# Substitutions in a minibinder against a response regulatory domain

The target is a response regulatory domain-containing protein from Hyphomicrobiales.

Target sequence: METLEFRKLKQPIALVVDDEPLILMDTADMFADEGYAIVEASTADEAWAFLDKHSSLQLLFTDVQTPGSLDGFELARKVAERWPHICVIIASGAARPGPGDIPPNATFIAKPFTAELIHDVLKEKGSQHG

Starting binder sequence: PSPLERLIERTQELQREFIDSPDLEALQRRIREAAREIGVGVEAVYIMRFRAEGRKALIVILKLKNGEWVVILVLKQ

Every structure and binding outcome here is a computed prediction, not a measurement.

1. Is changing the binder's Tyr46 to Arg and Trp69 to Val likely to harm binding? In the starting design, Tyr46 rests on target Glu46 and Ala49, and Trp69 on target Ala49 and Lys53. Yes, the pair is predicted to be harmful. Neither new side chain reaches target Ala49, and binder Leu73 loses target Phe6. Uncovering these nonpolar spots may be the cost, though this mutant cannot separate the two substitutions.

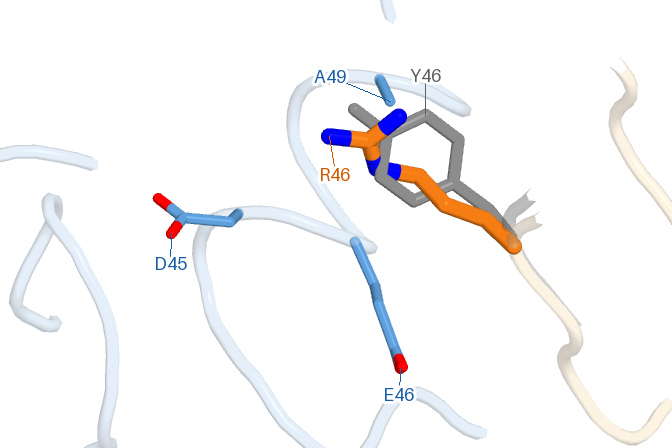
Tyr46 to Arg beside target Asp45, Glu46 and Ala49, with the old side chain gray, the new one orange and target residues blue. Each close-up shows one of several predicted models, with close polar atoms joined by dashes; the text counts only contacts that most of the models share.

2. What do Arg49 to Tyr and Arg51 to Ile do to the binder's affinity? Arg49 makes a backbone hydrogen bond with target Glu40, while Arg51 makes one with target Ile38 and forms salt bridges with target Asp29 and Glu40. Predicted affinity falls sharply, and no reliable bound arrangement emerges. Removing two positive charges beside an acidic patch is a plausible cause.

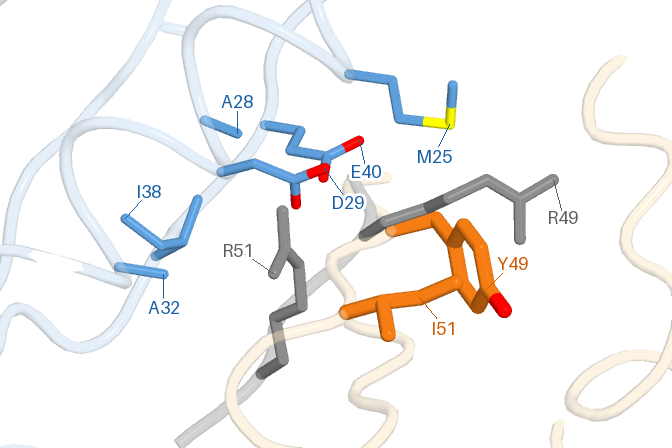
Arg49 to Tyr and Arg51 to Ile, laid onto the earlier design's pose, near target Asp29, Ile38 and Glu40.

3. How should Ile61 to Arg compare with the best design so far, still the starting binder? Ile61 sits against target Ala49 and Phe50. Binding is expected to be greatly impaired. The arginine still touches target Phe50 and hydrogen bonds to the backbone of target Ala49, but binder Ile59, Val71 and Leu73 all give up contacts. A long, charged side chain probably disturbs this hydrophobic cluster.

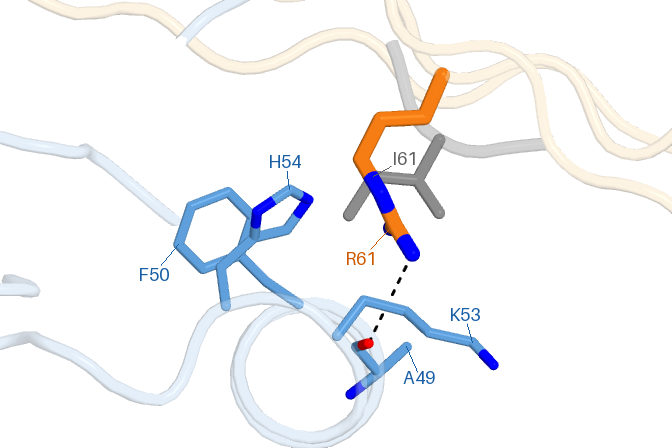
Ile61 to Arg with target Ala49, Phe50, Lys53 and His54.

4. Does Trp69 to Ala strengthen, weaken or preserve binding? The tryptophan, on the binder's third strand, lies across target Ala49 and Lys53. The substitution strengthens binding, by this prediction, and the mutant becomes the best design so far. Alanine only grazes target Lys53, so the contacts do not explain the gain. Perhaps the bulky ring hinders the seating of the rest of the sheet.

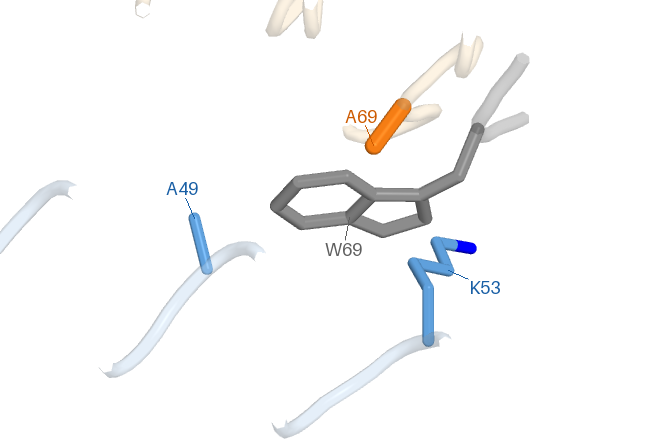
Trp69 to Ala next to target Ala49 and Lys53.

5. Are Met48 to Tyr and Ile61 to Trp likely to be harmful? Binder Met48 nestles among target Val39, Glu40, Ala41, Glu46 and Phe50, and Ile61 meets target Ala49 and Phe50. Yes, modelled binding is weaker. The tyrosine hydrogen bonds to the backbone of target Glu46 but loses Glu40, while the tryptophan trades target Phe50 for Lys53. Binder Ile59 also loses target Val39 and Phe50, suggesting that one or both rings crowd the central packing.

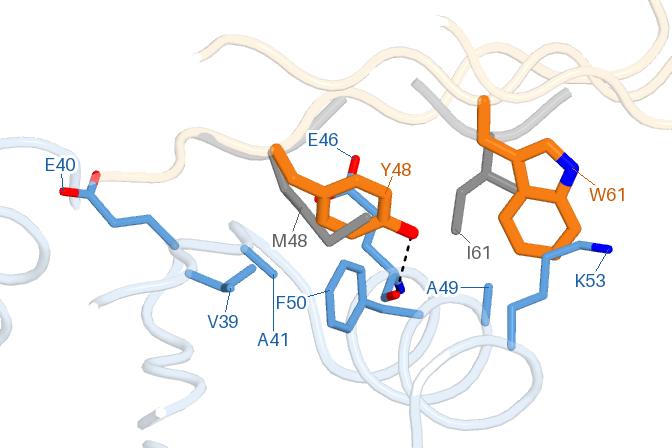
Met48 to Tyr and Ile61 to Trp among target Val39, Glu40, Ala41, Glu46, Ala49, Phe50 and Lys53.

6. What does Tyr46 to Ala do to affinity? In the best design so far, this first-strand tyrosine covers Asp45, Glu46 and Ala49 on a target helix. The substitution lowers predicted affinity. Alanine keeps only the contact with target Glu46, presumably because a methyl group cannot span the helix surface as a broad ring does.

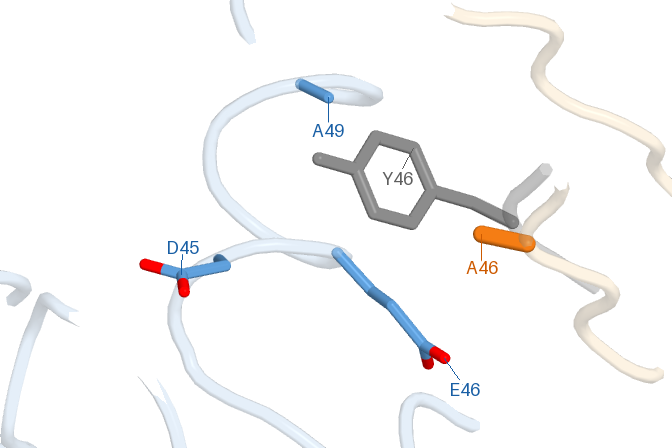
Tyr46 to Ala facing target Asp45, Glu46 and Ala49.

7. What outcome is expected from Tyr46 to Arg on its own? It replaces the same ring over target Asp45, Glu46 and Ala49. Binding is predicted to be impaired relative to the best design so far. Like alanine, arginine touches only target Glu46, and it forms no salt bridge despite the nearby acids. The position appears to value flat coverage more than complementary charge.

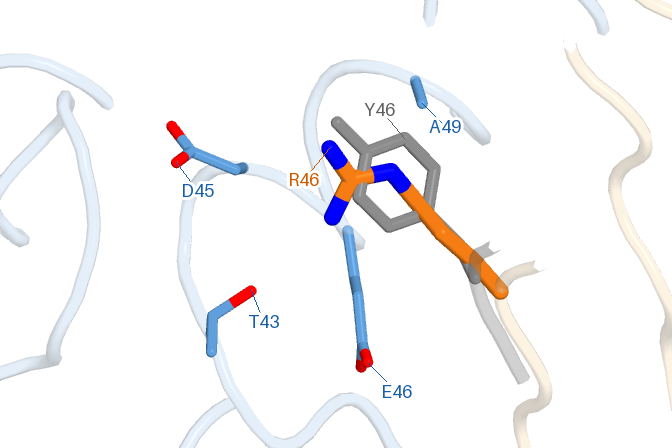
Tyr46 to Arg with target Thr43, Asp45, Glu46 and Ala49.

8. Would Arg49 to Phe strengthen, weaken or preserve binding? The binder's arginine lies against target Glu40, with their backbones hydrogen bonded. It weakens binding, by the computed estimate. Phenylalanine keeps both interactions, while binder Leu73 gains target Glu5 and binder Ile59 loses target Phe50. The cost may come from that lost packing or from removing a positive charge beside the glutamate.

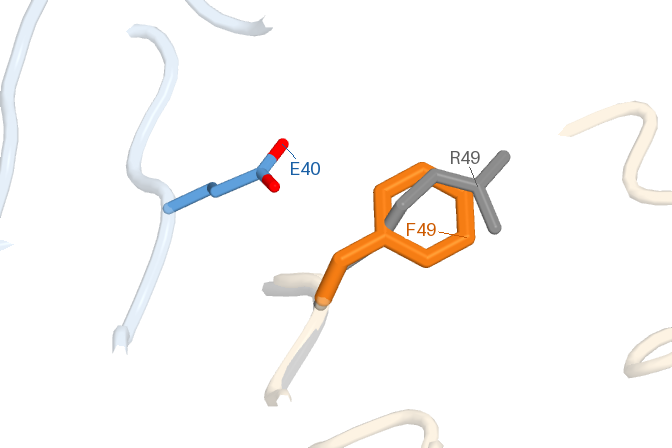
Arg49 to Phe alongside target Glu40.

9. Is combining Met48 to Gly with Arg49 to Lys likely to hurt? Binder Met48 fills the space among target Val39, Glu40, Ala41, Glu46 and Phe50, and Arg49 pairs with target Glu40. Yes, the predicted harm is large, and the binder cannot be placed with confidence. Lysine keeps the charge, so suspicion falls on glycine, which removes a central side chain and tends to destabilize strands. Neither substitution is tested alone, however.

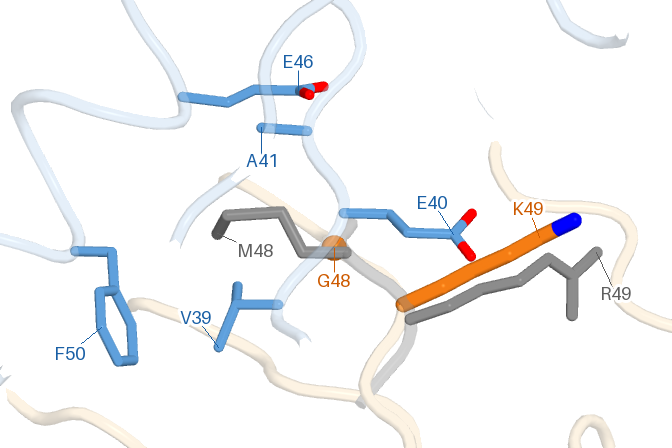
Met48 to Gly and Arg49 to Lys near target Val39, Glu40, Ala41, Glu46 and Phe50.

10. What do Met48 to Lys and Leu75 to Tyr do to affinity? Met48 occupies the site around target Val39, Ala41 and Phe50, while Leu75 touches target Leu4 in the starting design. They lower predicted affinity greatly, leaving no trustworthy model of the complex. Burying a charge in methionine's largely nonpolar site could explain this, although the tyrosine may contribute.

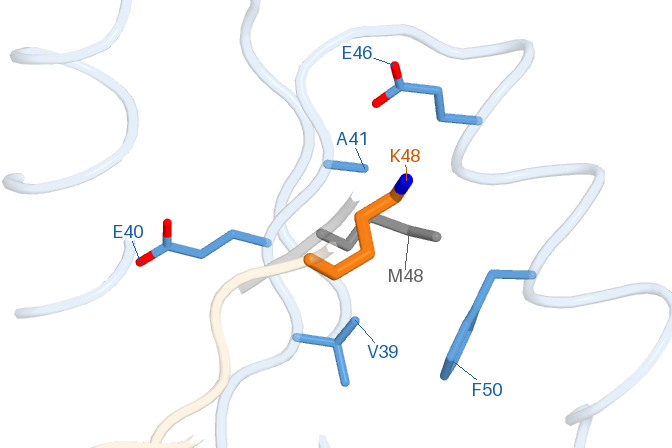
Met48 to Lys amid target Val39, Glu40, Ala41, Glu46 and Phe50.

11. How should Glu53 to Asn with Val71 to Thr compare with the best design so far? Glu53, in a binder loop, touches target Gln11 and hydrogen bonds to it through its own backbone, while Val71 contacts target Lys53. Binding is expected to improve, and both substitutions are carried forward. Asparagine adds a side-chain hydrogen bond to target Gln11, threonine touches and hydrogen bonds to target His54, and binder Ile8 meets target Met1. Short polar groups seem to suit these polar partners, though the credit cannot be divided.

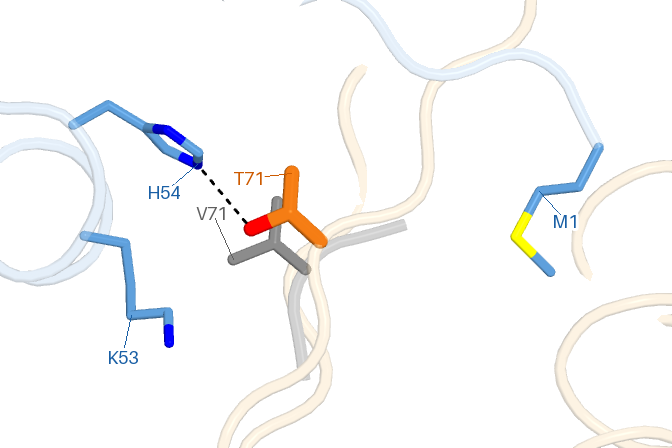
Val71 to Thr with target Met1, Lys53 and His54.

12. Does Ile8 to Val strengthen, weaken or preserve binding? Ile8, in the binder's first helix, touches target Met1. It preserves binding, by this prediction, and the best design so far keeps isoleucine. Valine makes no lasting contact with the target, which suggests that touching the tip of the target chain adds little.

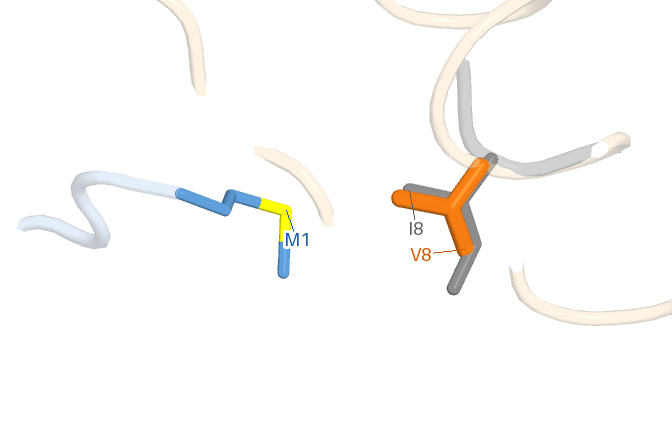
Ile8 to Val near target Met1.

13. Are Arg49 to Pro and Ala69 to Ile likely to harm binding? Binder Arg49 pairs with target Glu40, and Ala69 just brushes target Lys53. Yes, they are predicted to be very harmful. Proline retains a backbone hydrogen bond with target Glu40 and isoleucine leans on target Lys53, but contacts with target Asp45 and Ala37 disappear, as does the side-chain bond to target Gln11. Proline, rigid and lacking a backbone NH, may distort the pairing strand, and renewed bulk at binder position 69 may add to the cost.

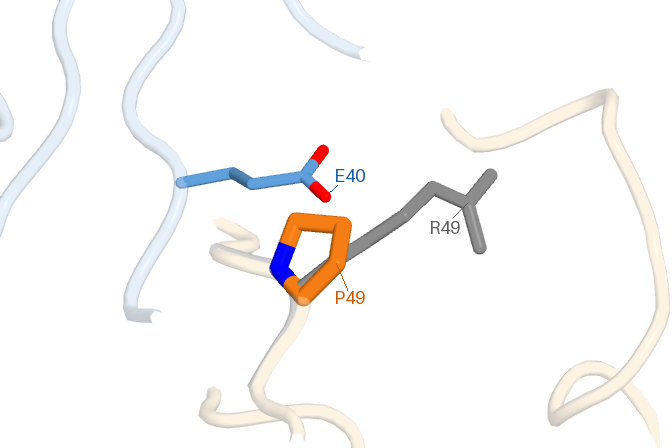
Arg49 to Pro opposite target Glu40.

14. What happens to affinity with Ile59 to Thr and Ile61 to Ser? These isoleucines on the binder's second strand together cover target Phe6, Val39, Ala49 and Phe50. Computed affinity drops steeply. Neither replacement stays in contact with the target, and binder Thr71 loses its hydrogen bond to target His54. The new side chains are probably too short and too polar for this hydrophobic patch.

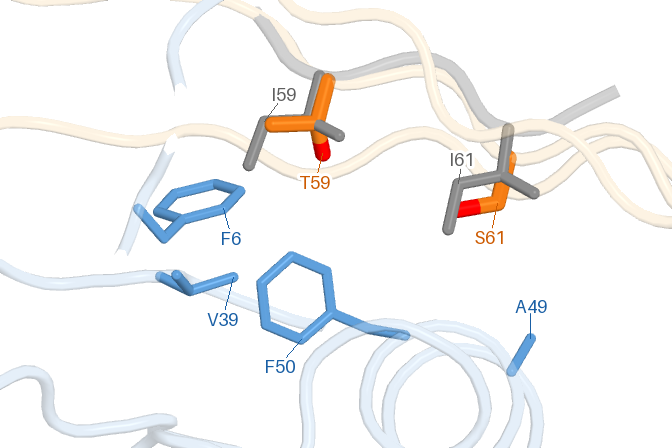
Ile59 to Thr and Ile61 to Ser with target Phe6, Val39, Ala49 and Phe50.

15. What is the expected outcome of Ile61 to Met, where the isoleucine meets target Ala49 and Phe50? Predicted binding is comparable to the best design so far, which stays unchanged. Methionine holds both contacts and reaches target Lys53, while contacts with target Met1 and Asp45 and the side-chain bond to target Gln11 lapse elsewhere. A flexible hydrophobic side chain of similar size seems able to do isoleucine's job.

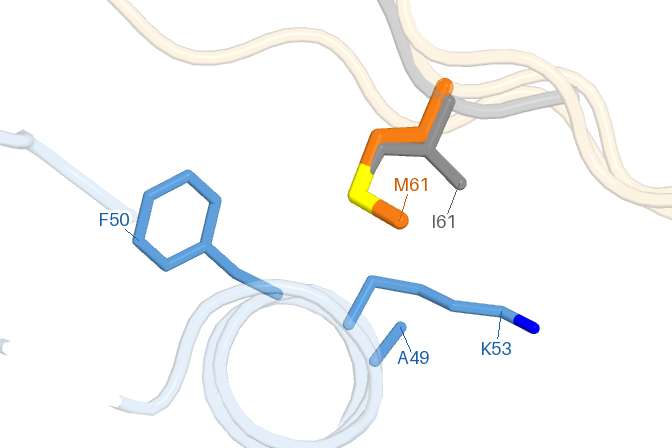
Ile61 to Met beside target Ala49, Phe50 and Lys53.

16. Would Leu75 to Trp strengthen, weaken or preserve binding? In the best design so far, this third-strand leucine has no consistent contact with the target. The substitution strengthens modelled binding and is carried forward. Tryptophan hydrogen bonds to target Glu5, which binder Leu73 now touches too, although the contact with target Met1 and the side-chain bond to target Gln11 are lost. The indole probably helps by offering reach and an NH donor that leucine lacks.

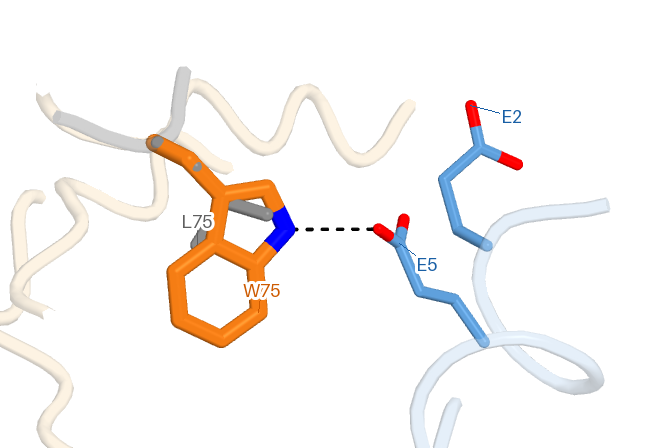
Leu75 to Trp near target Glu2 and Glu5.

17. Is Arg51 to Gln likely to be harmful? The binder's arginine forms salt bridges with target Asp29 and Glu40 and a backbone hydrogen bond with target Ile38. No, it is predicted to be neutral, and arginine stays. Glutamine keeps the backbone bond, lies against target Ile38 and hydrogen bonds to target Glu40, while binder Ile59 loses target Phe50. The new contacts may make up for the missing salt bridges.

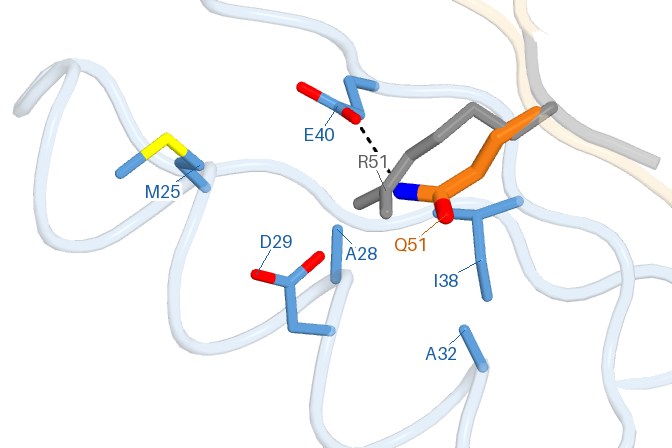
Arg51 to Gln with target residues including Asp29, Ile38 and Glu40.

18. What does Ile59 to Tyr do to the binder's affinity? Ile59 sits among target Phe6, Val39 and Phe50. It lowers predicted affinity. Tyrosine keeps both phenylalanines but loses the valine, and it hydrogen bonds to target His54, which binder Thr71 leaves for target Lys53. Binder Ala52 also loses target Leu9. The longer ring appears to take over a neighbor's partner while fitting its own site less well.

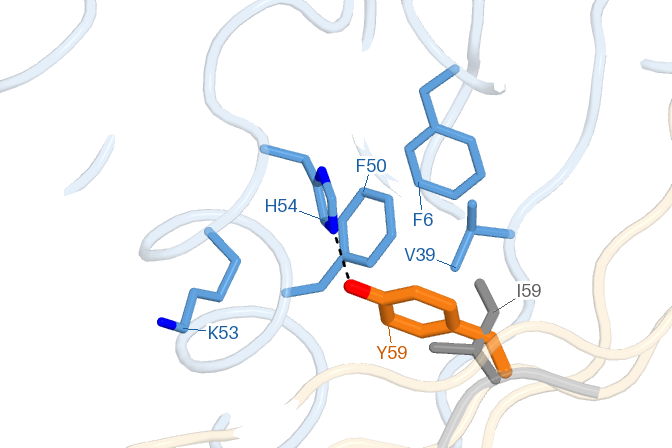
Ile59 to Tyr among target Phe6, Val39, Phe50, Lys53 and His54.

19. How should Ala69 to Asp compare with the best design so far? The alanine makes only glancing contact with target Lys53. Binding is expected to be comparable, and alanine is retained. Aspartate rests against target Lys53 but also comes close to the negative charge of target Asp52, so attraction and repulsion may roughly cancel.

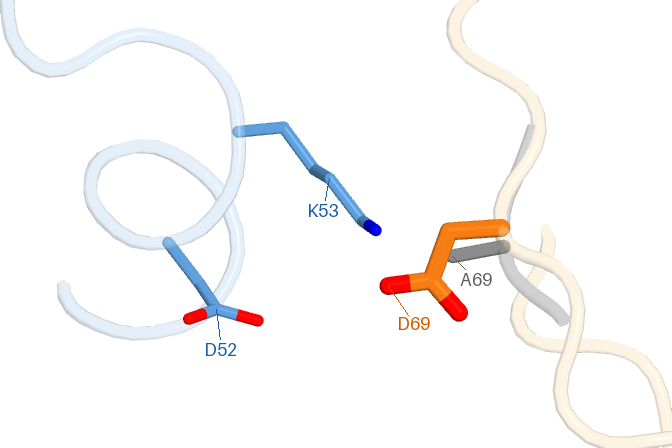
Ala69 to Asp beside target Asp52 and Lys53.

The best design overall carries Glu53 to Asn, Trp69 to Ala, Val71 to Thr and Leu75 to Trp. It is predicted to bind far better than the start, with a confidently modelled interface.

Final binder sequence: PSPLERLIERTQELQREFIDSPDLEALQRRIREAAREIGVGVEAVYIMRFRANGRKALIVILKLKNGEAVTILVWKQ

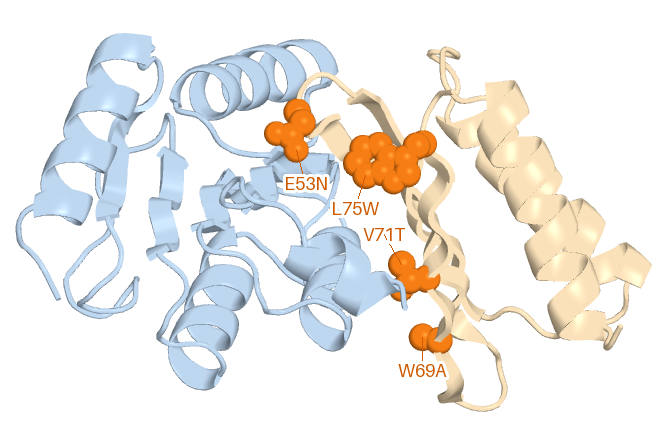
The final complex, with the target pale blue, the binder pale orange and side chains that differ from the start as orange spheres.

What does this target want from a binder? The predictions favor a strand whose backbone pairs with target Glu40 and Ile38 through binder positions 49 and 51. Arginine fares best at 49, while glutamine can stand in at 51. Alongside, they favor medium-sized hydrophobic side chains over target Phe6, Val39, Ala41, Ala49 and Phe50: methionine at binder position 48, isoleucine at 59, and isoleucine or methionine at 61. Binder Tyr46 covers the target helix better than alanine or arginine. Binder Phe50 also makes broad contact, but is never varied.

At the binder's edges, the predictions favor a small residue at 69, tryptophan at 75 reaching target Glu5, and Asn53 together with Thr71, the latter bonding to target His54. They argue against arginine at binder position 61, tyrosine at 59, phenylalanine at 49, and small polar residues at 59 and 61 together. Glycine, lysine or tyrosine at 48, proline at 49 and tryptophan at 61 also look risky, though each appears only alongside another substitution. In these models, a new hydrogen bond does not make up for disturbed packing at the center.